Target, a carrier domain-containing protein from unclassified Roseivirga (possibly one domain of it): MTIEEIVSEVFNVSKEEVTEEKKFFDFAAWDSMSHMMLITTVEDSFQIQFEGEEIITMETIGQLKTLVSEKSTK

Starting binder, a nanobody of 126 residues: QVQLVESGGGLVQAGGSLRLSCAASGNIDGVYITGWYRQTPGSQRELVATIASAPGSDAGNTNYVDSVKGRFTISGDNAKNTVYLQMSSLKPEDTAVYYCNLFIRDRALRRLSDYWGQGTQVTVSS

The two are predicted to dock like this:
């Protein structure tokens, strides 16, 4: 699955709303559970692991995509 | 297991300030989000503010709902495993039971767990 598809499913929004500058908190369905579900689903789908500091400072879709790209090149 | 104890609620006049505390005890080994929620009788519990945390890291992202931006500040003290909600310019509509929530993904098993405090009453009189 693409990052846009995962975000769309977790937050129950259309892919058109999933832009790189969008903040996770700005999705209506955002809460602590949906955030951690997003992180875990992305890790499982791309076979990567985020560091704790990356998870707690990640704010936007663009930041998520950058981290996934960086970790997937190993 | 994690236990959460809220404190700092009470009666205050409109325009006043209160500081809520949420002290966590037990084994906290993972990435977690601590949140303050509030609820009035007959309504759903609503999110107020969150702060993200991880072992060995300083404060992560903080978030606030629009109705409290500029008036409430969430912060953490890692040494005490305590999260604070500083409430200023309080209004009668801020009257509610305030609950602390900790949602954690443990590091080893990557399991999600949530914990709730018992709540603390905040009453803002006009």
């Amino acid at each position: 699955m693409t990052i846009e598809e995962i975000v769309s499913e977790v937050f129950n929004v259309s892919k058109e709303e999933v832009t790189e500058e969008k903040k996770f908190f700005d999705f209506a369905a955002w809460d602590s559970m949906s955030h951690m579900m997003l992180i875990t689903t992305v890790e499982d789908s791309f076979q990567i692991q985020f560091e704790g500091e990356e998870i707690i400072t990640m704010e936007t879709i663009g930041q998520l995509k950058t981290l996934v790209s960086e970790k997937s090149t190993k | 297991q994690v236990q959460l104890v809220e404190s700092g609620g009470g009666l205050v006049q409109a325009g006043g300030s209160l500081r809520l505390s949420c002290a966590a005890s037990g084994n906290i080994d993972g990435v977690y989000i601590t949140g303050w929620y509030r609820q009035t009788p007959g309504s759903q519990r609503e999110l107020v503010a969150t702060i993200a945390s991880a072992p060995g890291s300083d404060a992560g992202n903080t978030n606030y709902v629009d109705s409290v931006k500029g008036r409430f500040t969430i912060s953490g003290d890692n040494a005490k495993n305590t999260v604070y909600l500083q409430m200023s310019s309080l209004k009668p509509e801020d009257t509610a039971v305030y609950y602390c929530n900790l949602f954690i993904r443990d590091r080893a098993l990557r399991r999600l767990s949530d914990y709730w405090g018992q709540g603390t009453q905040v009453t803002v009189s006009s």

The site is mostly helical. The target offers a nonpolar surface made of Met33, Met36, Ile55 and Ile56, the aromatic rings of Phe25 and Trp30, and an acidic pair, Glu43 and Asp44. The binder meets it with its three variable loops: Val31 and Ile33 in CDR1, Thr50, Ala52 and Ala54 in CDR2, and Phe103, Arg105 and Arg110 in CDR3. From the binder's framework, Leu47 and Asn63 rest on target Phe25, while Asn61 hydrogen-bonds to the target backbone from Ile56 to Met58. Numbering is sequential along each chain and follows no antibody scheme.

Nothing here is measured in a lab; every structure and outcome is a computed prediction. Each candidate is built on the running best, initially the starting binder.

Problem: Were the binder to carry Arg111Gly in CDR3, how would it fare relative to the running best?

Solution: Likely worse, so the starting binder stays. Neither residue at 111 holds a lasting contact with the target. Binder Tyr37 gains hydrogen bonds to target Ser32, but binder Arg110 loses its salt bridge to target Glu43. A flexible glycine may leave its neighbour less well positioned.

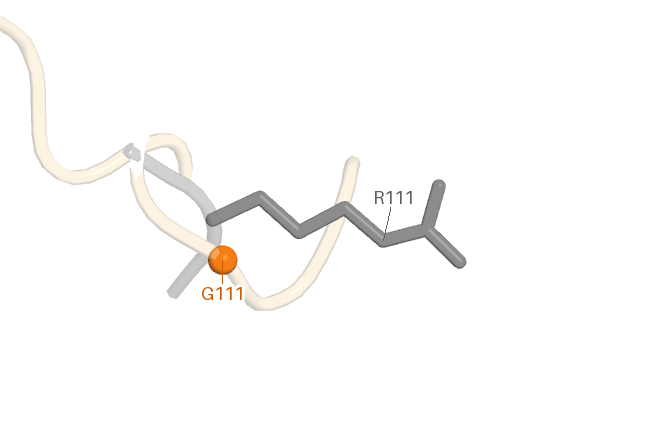
Arg111Gly, with the old side chain gray and the new one orange; target residues are blue in close-ups, though none is near enough to draw here. Only one of the repeated predictions is pictured each time, with dashes for its possible hydrogen bonds; the text goes by what most predictions agree on, which may be fewer bonds.

Problem: What's the likely effect of Ala54Leu in CDR2?

Solution: A predicted gain in binding. Alanine touches target Gly52 and Ile56; leucine keeps both and also reaches target Glu53. Binder Val31 picks up target Ile56 as well. The longer nonpolar side chain probably covers more of this helix surface. Leu54 is carried forward.

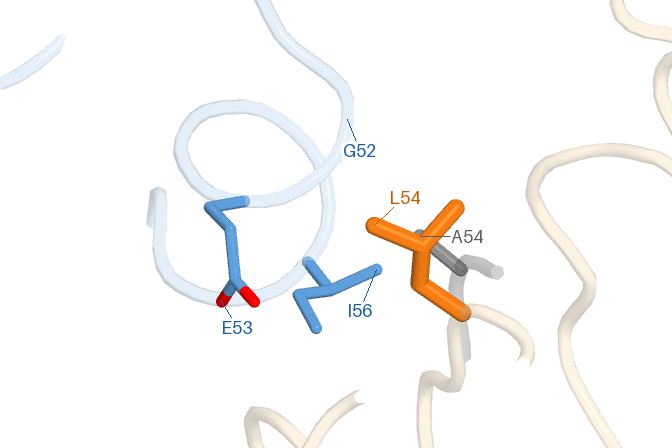
Ala54Leu beside target Gly52, Glu53 and Ile56.

Problem: Can you tell whether Ala52Ile in CDR2 improves or worsens predicted binding?

Solution: It worsens it, and Ala52 stays. Isoleucine adds target Ile55 to alanine's contact with target Ile56. Elsewhere, binder Asn61 trades its packing against target Thr57 for Glu59, and binder Arg105 loses a hydrogen bond to target Thr40. In this sequence context, the adjustments may cost more than the extra contact brings.

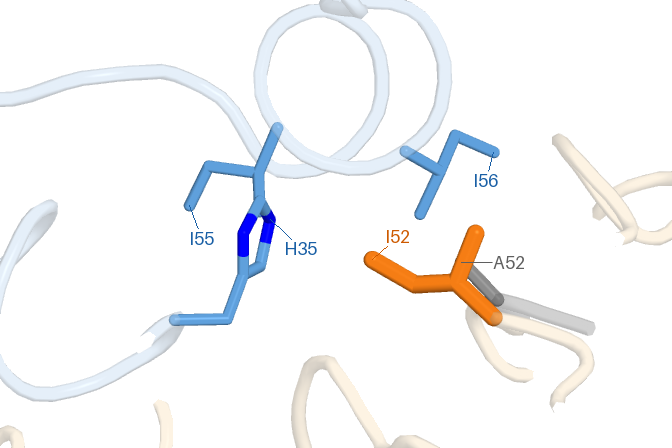
Ala52Ile with target His35, Ile55 and Ile56.

Problem: You are deciding whether to order the Ala52Thr candidate. Is it expected to bind better or worse than the running best?

Solution: Worse; predicted binding drops, and the replacement is set aside. Threonine touches only target Ile56, as alanine does, and binder Asn61 actually gains contacts with target Ile56 and Glu59. A hydroxyl may be a poor match for a nonpolar neighbour, but the contacts show no clear cause.

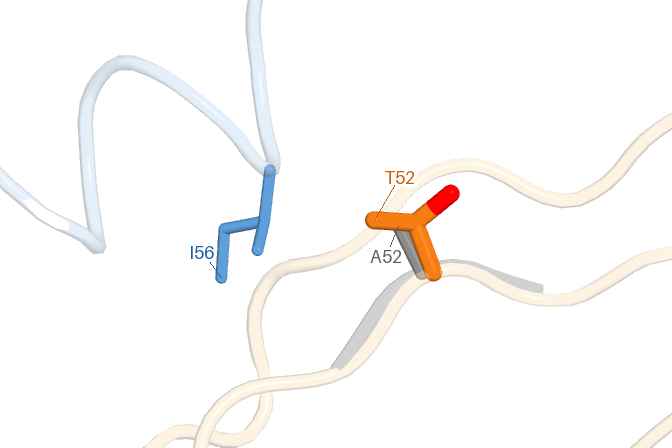
Ala52Thr next to target Ile56.

Problem: Judge the Phe103Ile candidate, changed in CDR3: does predicted binding drop?

Solution: No, it climbs, and Ile103 enters the running best. Isoleucine lies against the same target residues as the ring, Ser32, Met33 and Met36. In addition, binder Leu112 now meets target Met37, and binder Asp114 meets target Met33. The smaller side chain may let the rest of the loop settle closer.

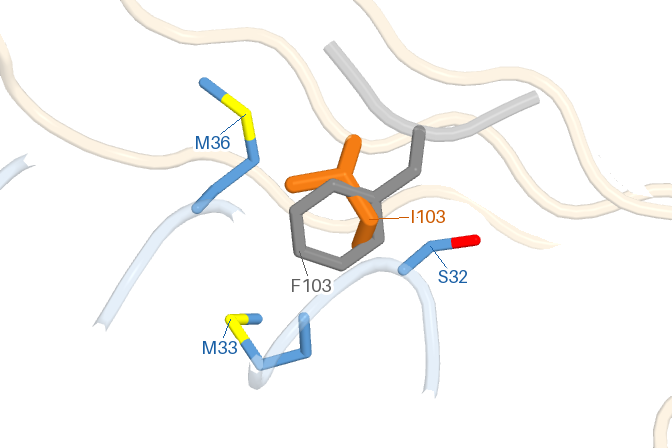
Phe103Ile facing target Ser32, Met33 and Met36.

Problem: Were the binder to carry Ala52Ile in CDR2 along with Ile103Phe, Asp106Glu and Leu109Gly in CDR3, how would it fare?

Solution: Likely better than the running best, and all four replacements are carried forward. Position 52 still touches target Ile56, and the restored Phe103 still covers target Ser32, Met33 and Met36. Positions 106 and 109 have no persistent contact before or after, and the contacts just gained by binder Leu112 and Asp114 disappear.

These contacts do not explain the gain, and no single replacement can claim it. The candidate differs from the earlier Ala52Ile one only at 106 and 109, which suggests that this pair acts indirectly, perhaps through loop shape.

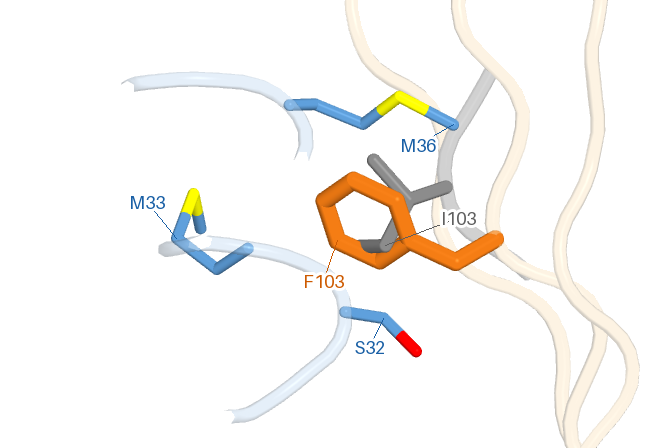
Ile103Phe with target Ser32, Met33 and Met36.

Problem: What's the likely effect of Arg105Phe in CDR3?

Solution: A predicted loss in binding, so Arg105 stays. Arginine does three jobs on the target: it leans on Met36, hydrogen-bonds to Thr40 and forms a salt bridge with Glu43. Phenylalanine touches the first two but can make neither polar bond. Binder Arg107 takes up a salt bridge to target Glu43, apparently without making up the difference.

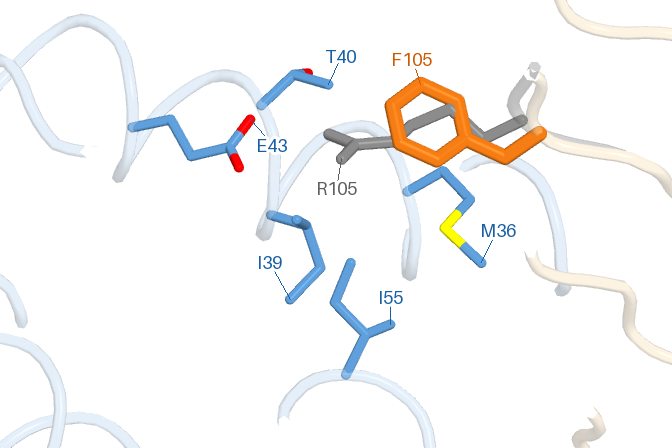
Arg105Phe among target Met36, Ile39, Thr40, Glu43 and Ile55.

Problem: Can you tell whether Arg110Thr in CDR3 improves or worsens predicted binding?

Solution: It worsens it greatly, and the candidate is dropped. Arginine lies against target Thr40 and pairs its positive charge with both target Glu43 and Asp44. Short, neutral threonine keeps none of this, which probably accounts for much of the loss. Binder Asn61 also loses hydrogen bonds to the backbone of target Ile56 and Thr57.

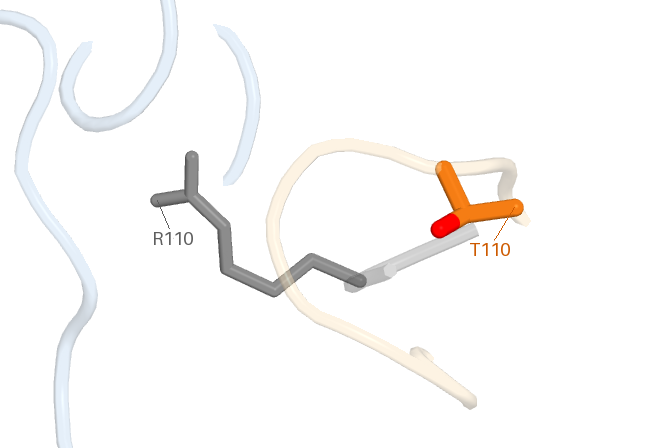
Arg110Thr, with the old binder overlaid on the new pose and no target residue near enough to draw.

Problem: You are considering an order for Val31Ile, a CDR1 replacement. Is it expected to bind better or worse than the running best?

Solution: Worse; modelled binding drops, and Val31 stays. Valine nestles among target Met36, Gly52, Ile55 and Ile56. Isoleucine, though one carbon larger, keeps only Met36 and Ile55 of that group. The space seems to fit valine closely enough that extra bulk spoils the seating.

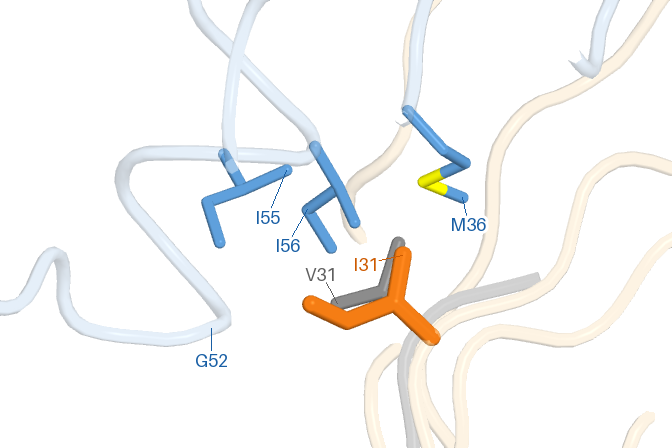
Val31Ile amid target Met36, Gly52, Ile55 and Ile56.

Problem: Judge the candidate combining Ile33Val in CDR1, Asp58Glu in CDR2, and Asn101Leu and Arg110Gln in CDR3: does predicted binding drop?

Solution: Yes, steeply, and none of the four is kept. The binder shifts on the target. Val33 retains target Ser32 but loses His35 and Met36, while Gln110 touches target Gln49 in place of Thr40 and the acidic pair. Position 58 gives up a faint contact with target Ile56, and position 101 moves from grazing target Ser32 to resting on Met33. Lost salt bridges and thinner packing are both plausible causes, but their shares cannot be separated.

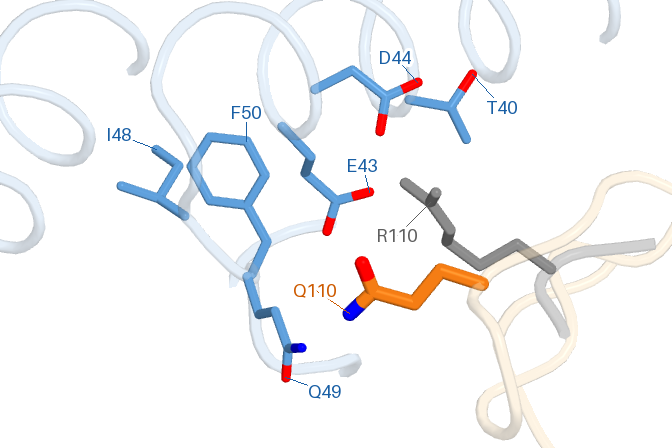
Arg110Gln with target Thr40, Glu43, Asp44, Ile48, Gln49 and Phe50.

Problem: Were the binder to carry Arg105Thr, how would it fare relative to the running best?

Solution: Likely far worse, so arginine is retained. Threonine still touches target Met36 but loses the bonds to target Thr40 and Glu43, and binder Val31 slips off that methionine. Taken with the phenylalanine result, this suggests that position 105 needs both reach and charge. Phenylalanine at least supplies some reach.

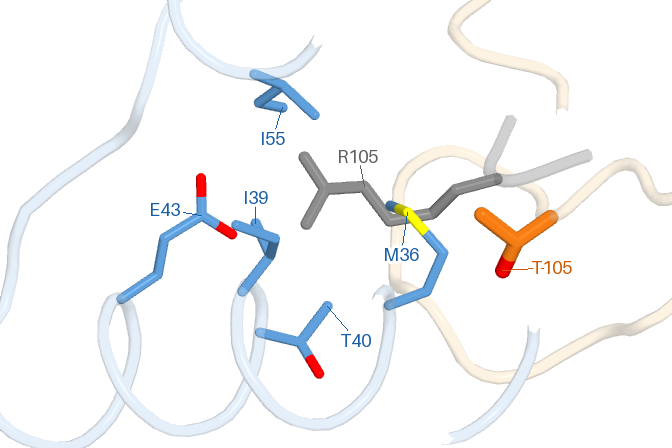
Arg105Thr near target Met36, Ile39, Thr40, Glu43 and Ile55.

Problem: What's the likely effect of Val31Ala?

Solution: A large predicted loss in binding, and the replacement is discarded. Of valine's partners on the target, alanine reaches only Ile55. Binder Leu47 also leaves target Phe25, and binder Asn61 loses hydrogen bonds to the target backbone. A lone methyl group probably underfills this nonpolar spot, with effects that spread across the interface.

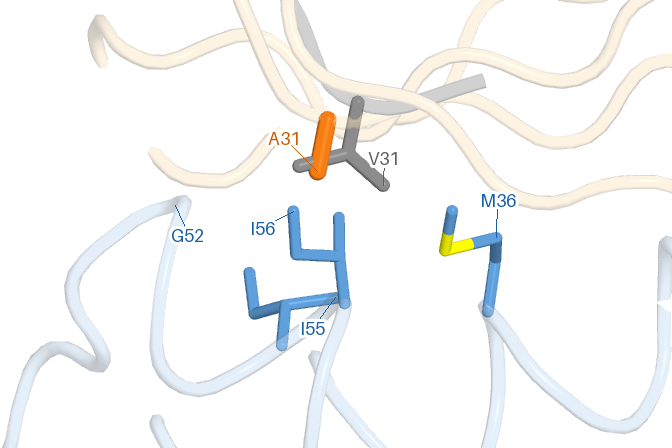
Val31Ala with target Met36, Gly52, Ile55 and Ile56.

Problem: Can you tell whether Leu54Phe improves or worsens predicted binding?

Solution: Neither; it looks neutral, and Leu54 stays. The ring covers target Gly52, Glu53 and Ile56, just as leucine does. Binder Asn61 gains a hydrogen bond to the target backbone, while binder Val31 loses target Gly52 and Ile56. Position 54 appears to accept a larger nonpolar group without profiting from it.

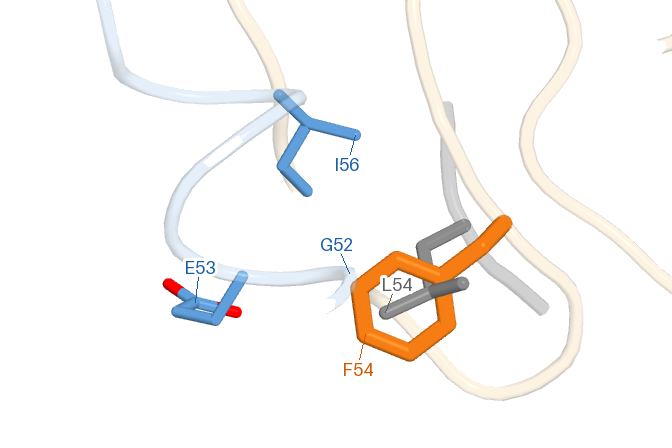
Leu54Phe beside target Gly52, Glu53 and Ile56.

Problem: You could order a candidate with Val31Leu, Ser53Asn, Arg110Ser and Leu112Pro, spanning all three loops. Is it expected to bind better or worse than the running best?

Solution: Much worse; predicted binding falls sharply, and the running best is unchanged. Leu31 keeps valine's partners, Asn53 grazes target Ile56 as serine does, and Pro112 keeps leucine's contact with target Met36. Ser110, however, loses target Thr40 and both salt bridges, and binder Ser57 and Asn61 lose hydrogen bonds. The missing arginine is a reasonable suspect, though the other replacements may contribute.

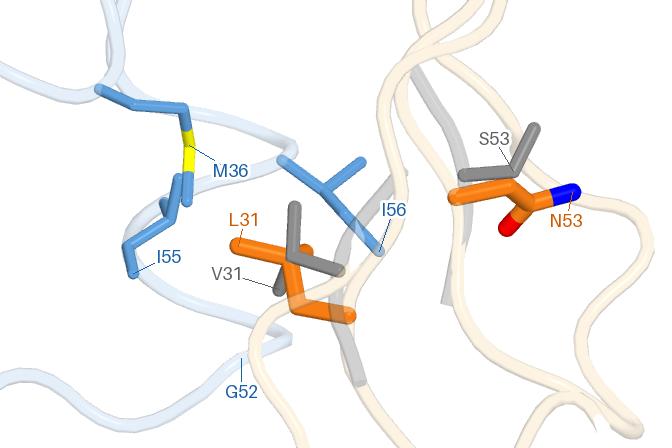
Val31Leu and Ser53Asn with target Met36, Gly52, Ile55 and Ile56.

Problem: Judge the Ser53Gly candidate, changed in CDR2: does predicted binding drop?

Solution: Yes, it drops, so Ser53 stays. Either residue only brushes target Ile56, and the differences lie elsewhere. Binder Thr50 leaves target Trp30, and binder Asn61 loses its backbone pairing with target Ile56, although binder Tyr37 gains target Asp31 and Ser32. Glycine may loosen a loop that positions other contacts.

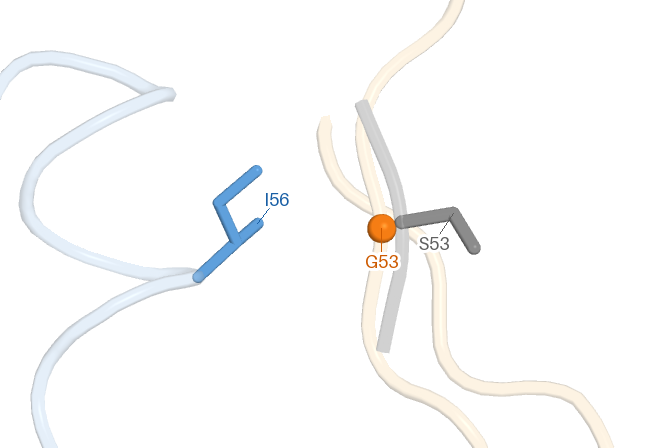
Ser53Gly next to target Ile56.

Problem: Were the binder to carry Arg110Glu, how would it fare against the target?

Solution: Likely worse than the running best, and it is not kept. Arginine's salt bridges to target Glu43 and Asp44 vanish, and glutamate puts a negative charge near that same Glu43, where repulsion is expected. The predicted loss is nevertheless smaller than with threonine, a difference that the contacts at position 110 do not explain.

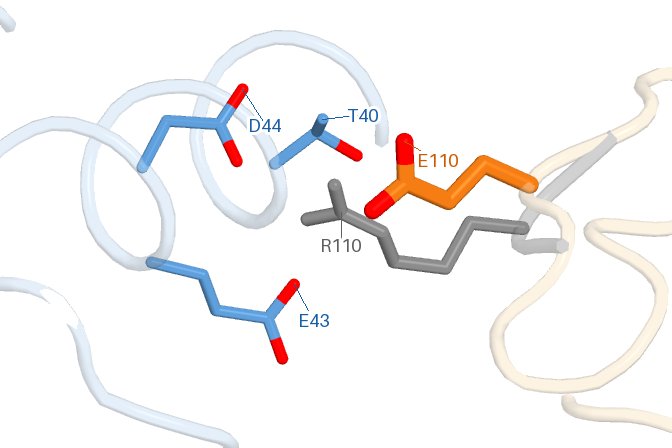
Arg110Glu facing target Thr40, Glu43 and Asp44.

Problem: What's the likely effect of Val31Leu on its own?

Solution: A large loss in modelled binding, so valine remains. Here leucine holds target Met36 and Ile55 but loses Gly52 and Ile56. Binder Ser57 loses its hydrogen bond to target Glu53, and the bonds of binder Asn61 rearrange. Since alanine and isoleucine also fall short, size and shape seem to matter at 31 beyond simply being nonpolar.

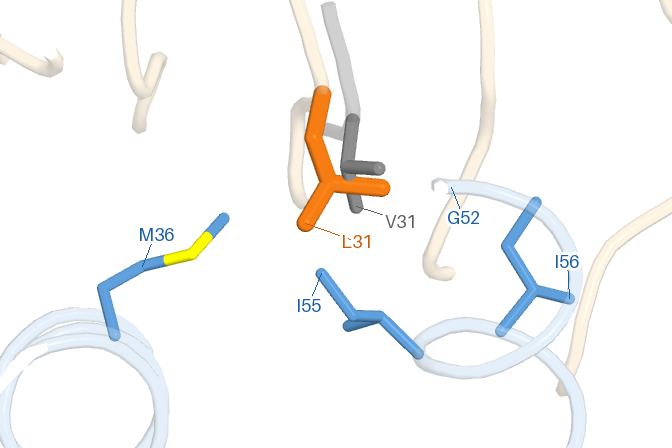
Val31Leu amid target Met36, Gly52, Ile55 and Ile56.

Problem: Can you tell whether Tyr32Lys in CDR1 improves or worsens predicted binding?

Solution: It worsens it, and Tyr32 stays. Tyrosine only skims target Met36, and lysine finds no regular partner. Next door, binder Val31 loses target Gly52 and Ile56, while binder Ser57 loses its bond to target Glu53. The ring may serve mainly to support the shape of CDR1.

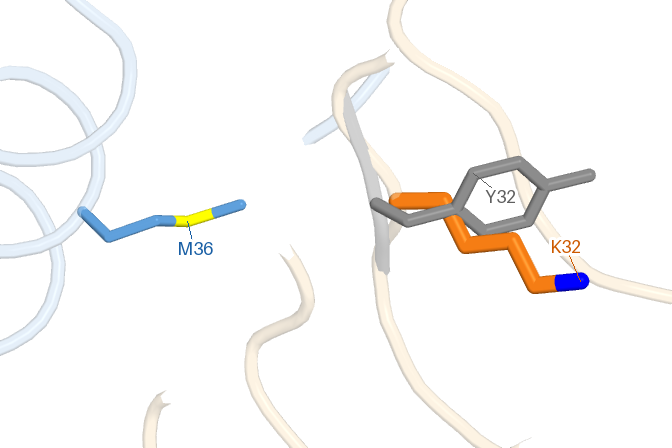
Tyr32Lys near target Met36.

The best design overall carries Ala52Ile, Ala54Leu, Asp106Glu and Leu109Gly, with position 103 back at its original phenylalanine. It is predicted to bind far better than the starting binder, and its interface is modelled with confidence.

Final sequence: QVQLVESGGGLVQAGGSLRLSCAASGNIDGVYITGWYRQTPGSQRELVATIISLPGSDAGNTNYVDSVKGRFTISGDNAKNTVYLQMSSLKPEDTAVYYCNLFIRERAGRRLSDYWGQGTQVTVSS

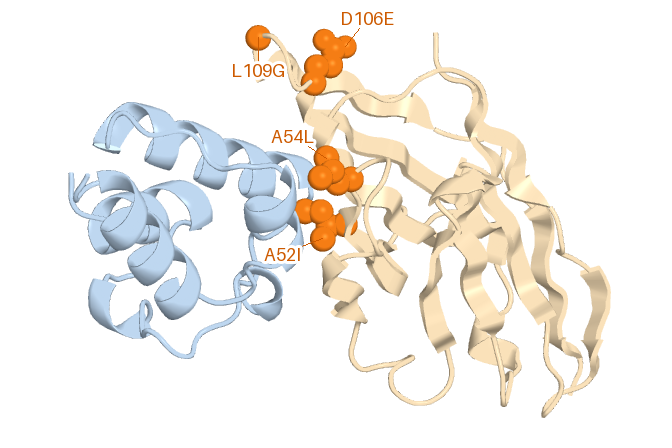
The whole final complex, with the target pale blue, the binder pale orange and the side chains that differ from the start shown as orange spheres.

The predictions favor a binder that fits this target's nonpolar surface closely and meets its acidic pair with long, positive side chains. Binder position 31 prefers valine, seated among target Met36, Gly52, Ile55 and Ile56. Position 54 prefers a large nonpolar residue, with leucine and phenylalanine about equal. Position 103 covers target Met33 and Met36 with either isoleucine or phenylalanine, and isoleucine at 52 succeeds only in combination with other replacements. Arginine is favored at 105, for target Thr40 and Glu43, and at 110, for target Glu43 and Asp44.

Around these, the best design keeps binder Ile33 and Leu112 on target Met36, binder Leu47, Thr50 and Asn63 on the target's aromatic rings, and hydrogen bonds from binder Ser57 and Asn61, though none of these is tested alone. The predictions argue against shrinking or enlarging binder Val31, removing or reversing the charge at 105 or 110 in the ways tried, and treating Tyr32, Ser53 or Arg111 as free to change merely because they make little contact with the target.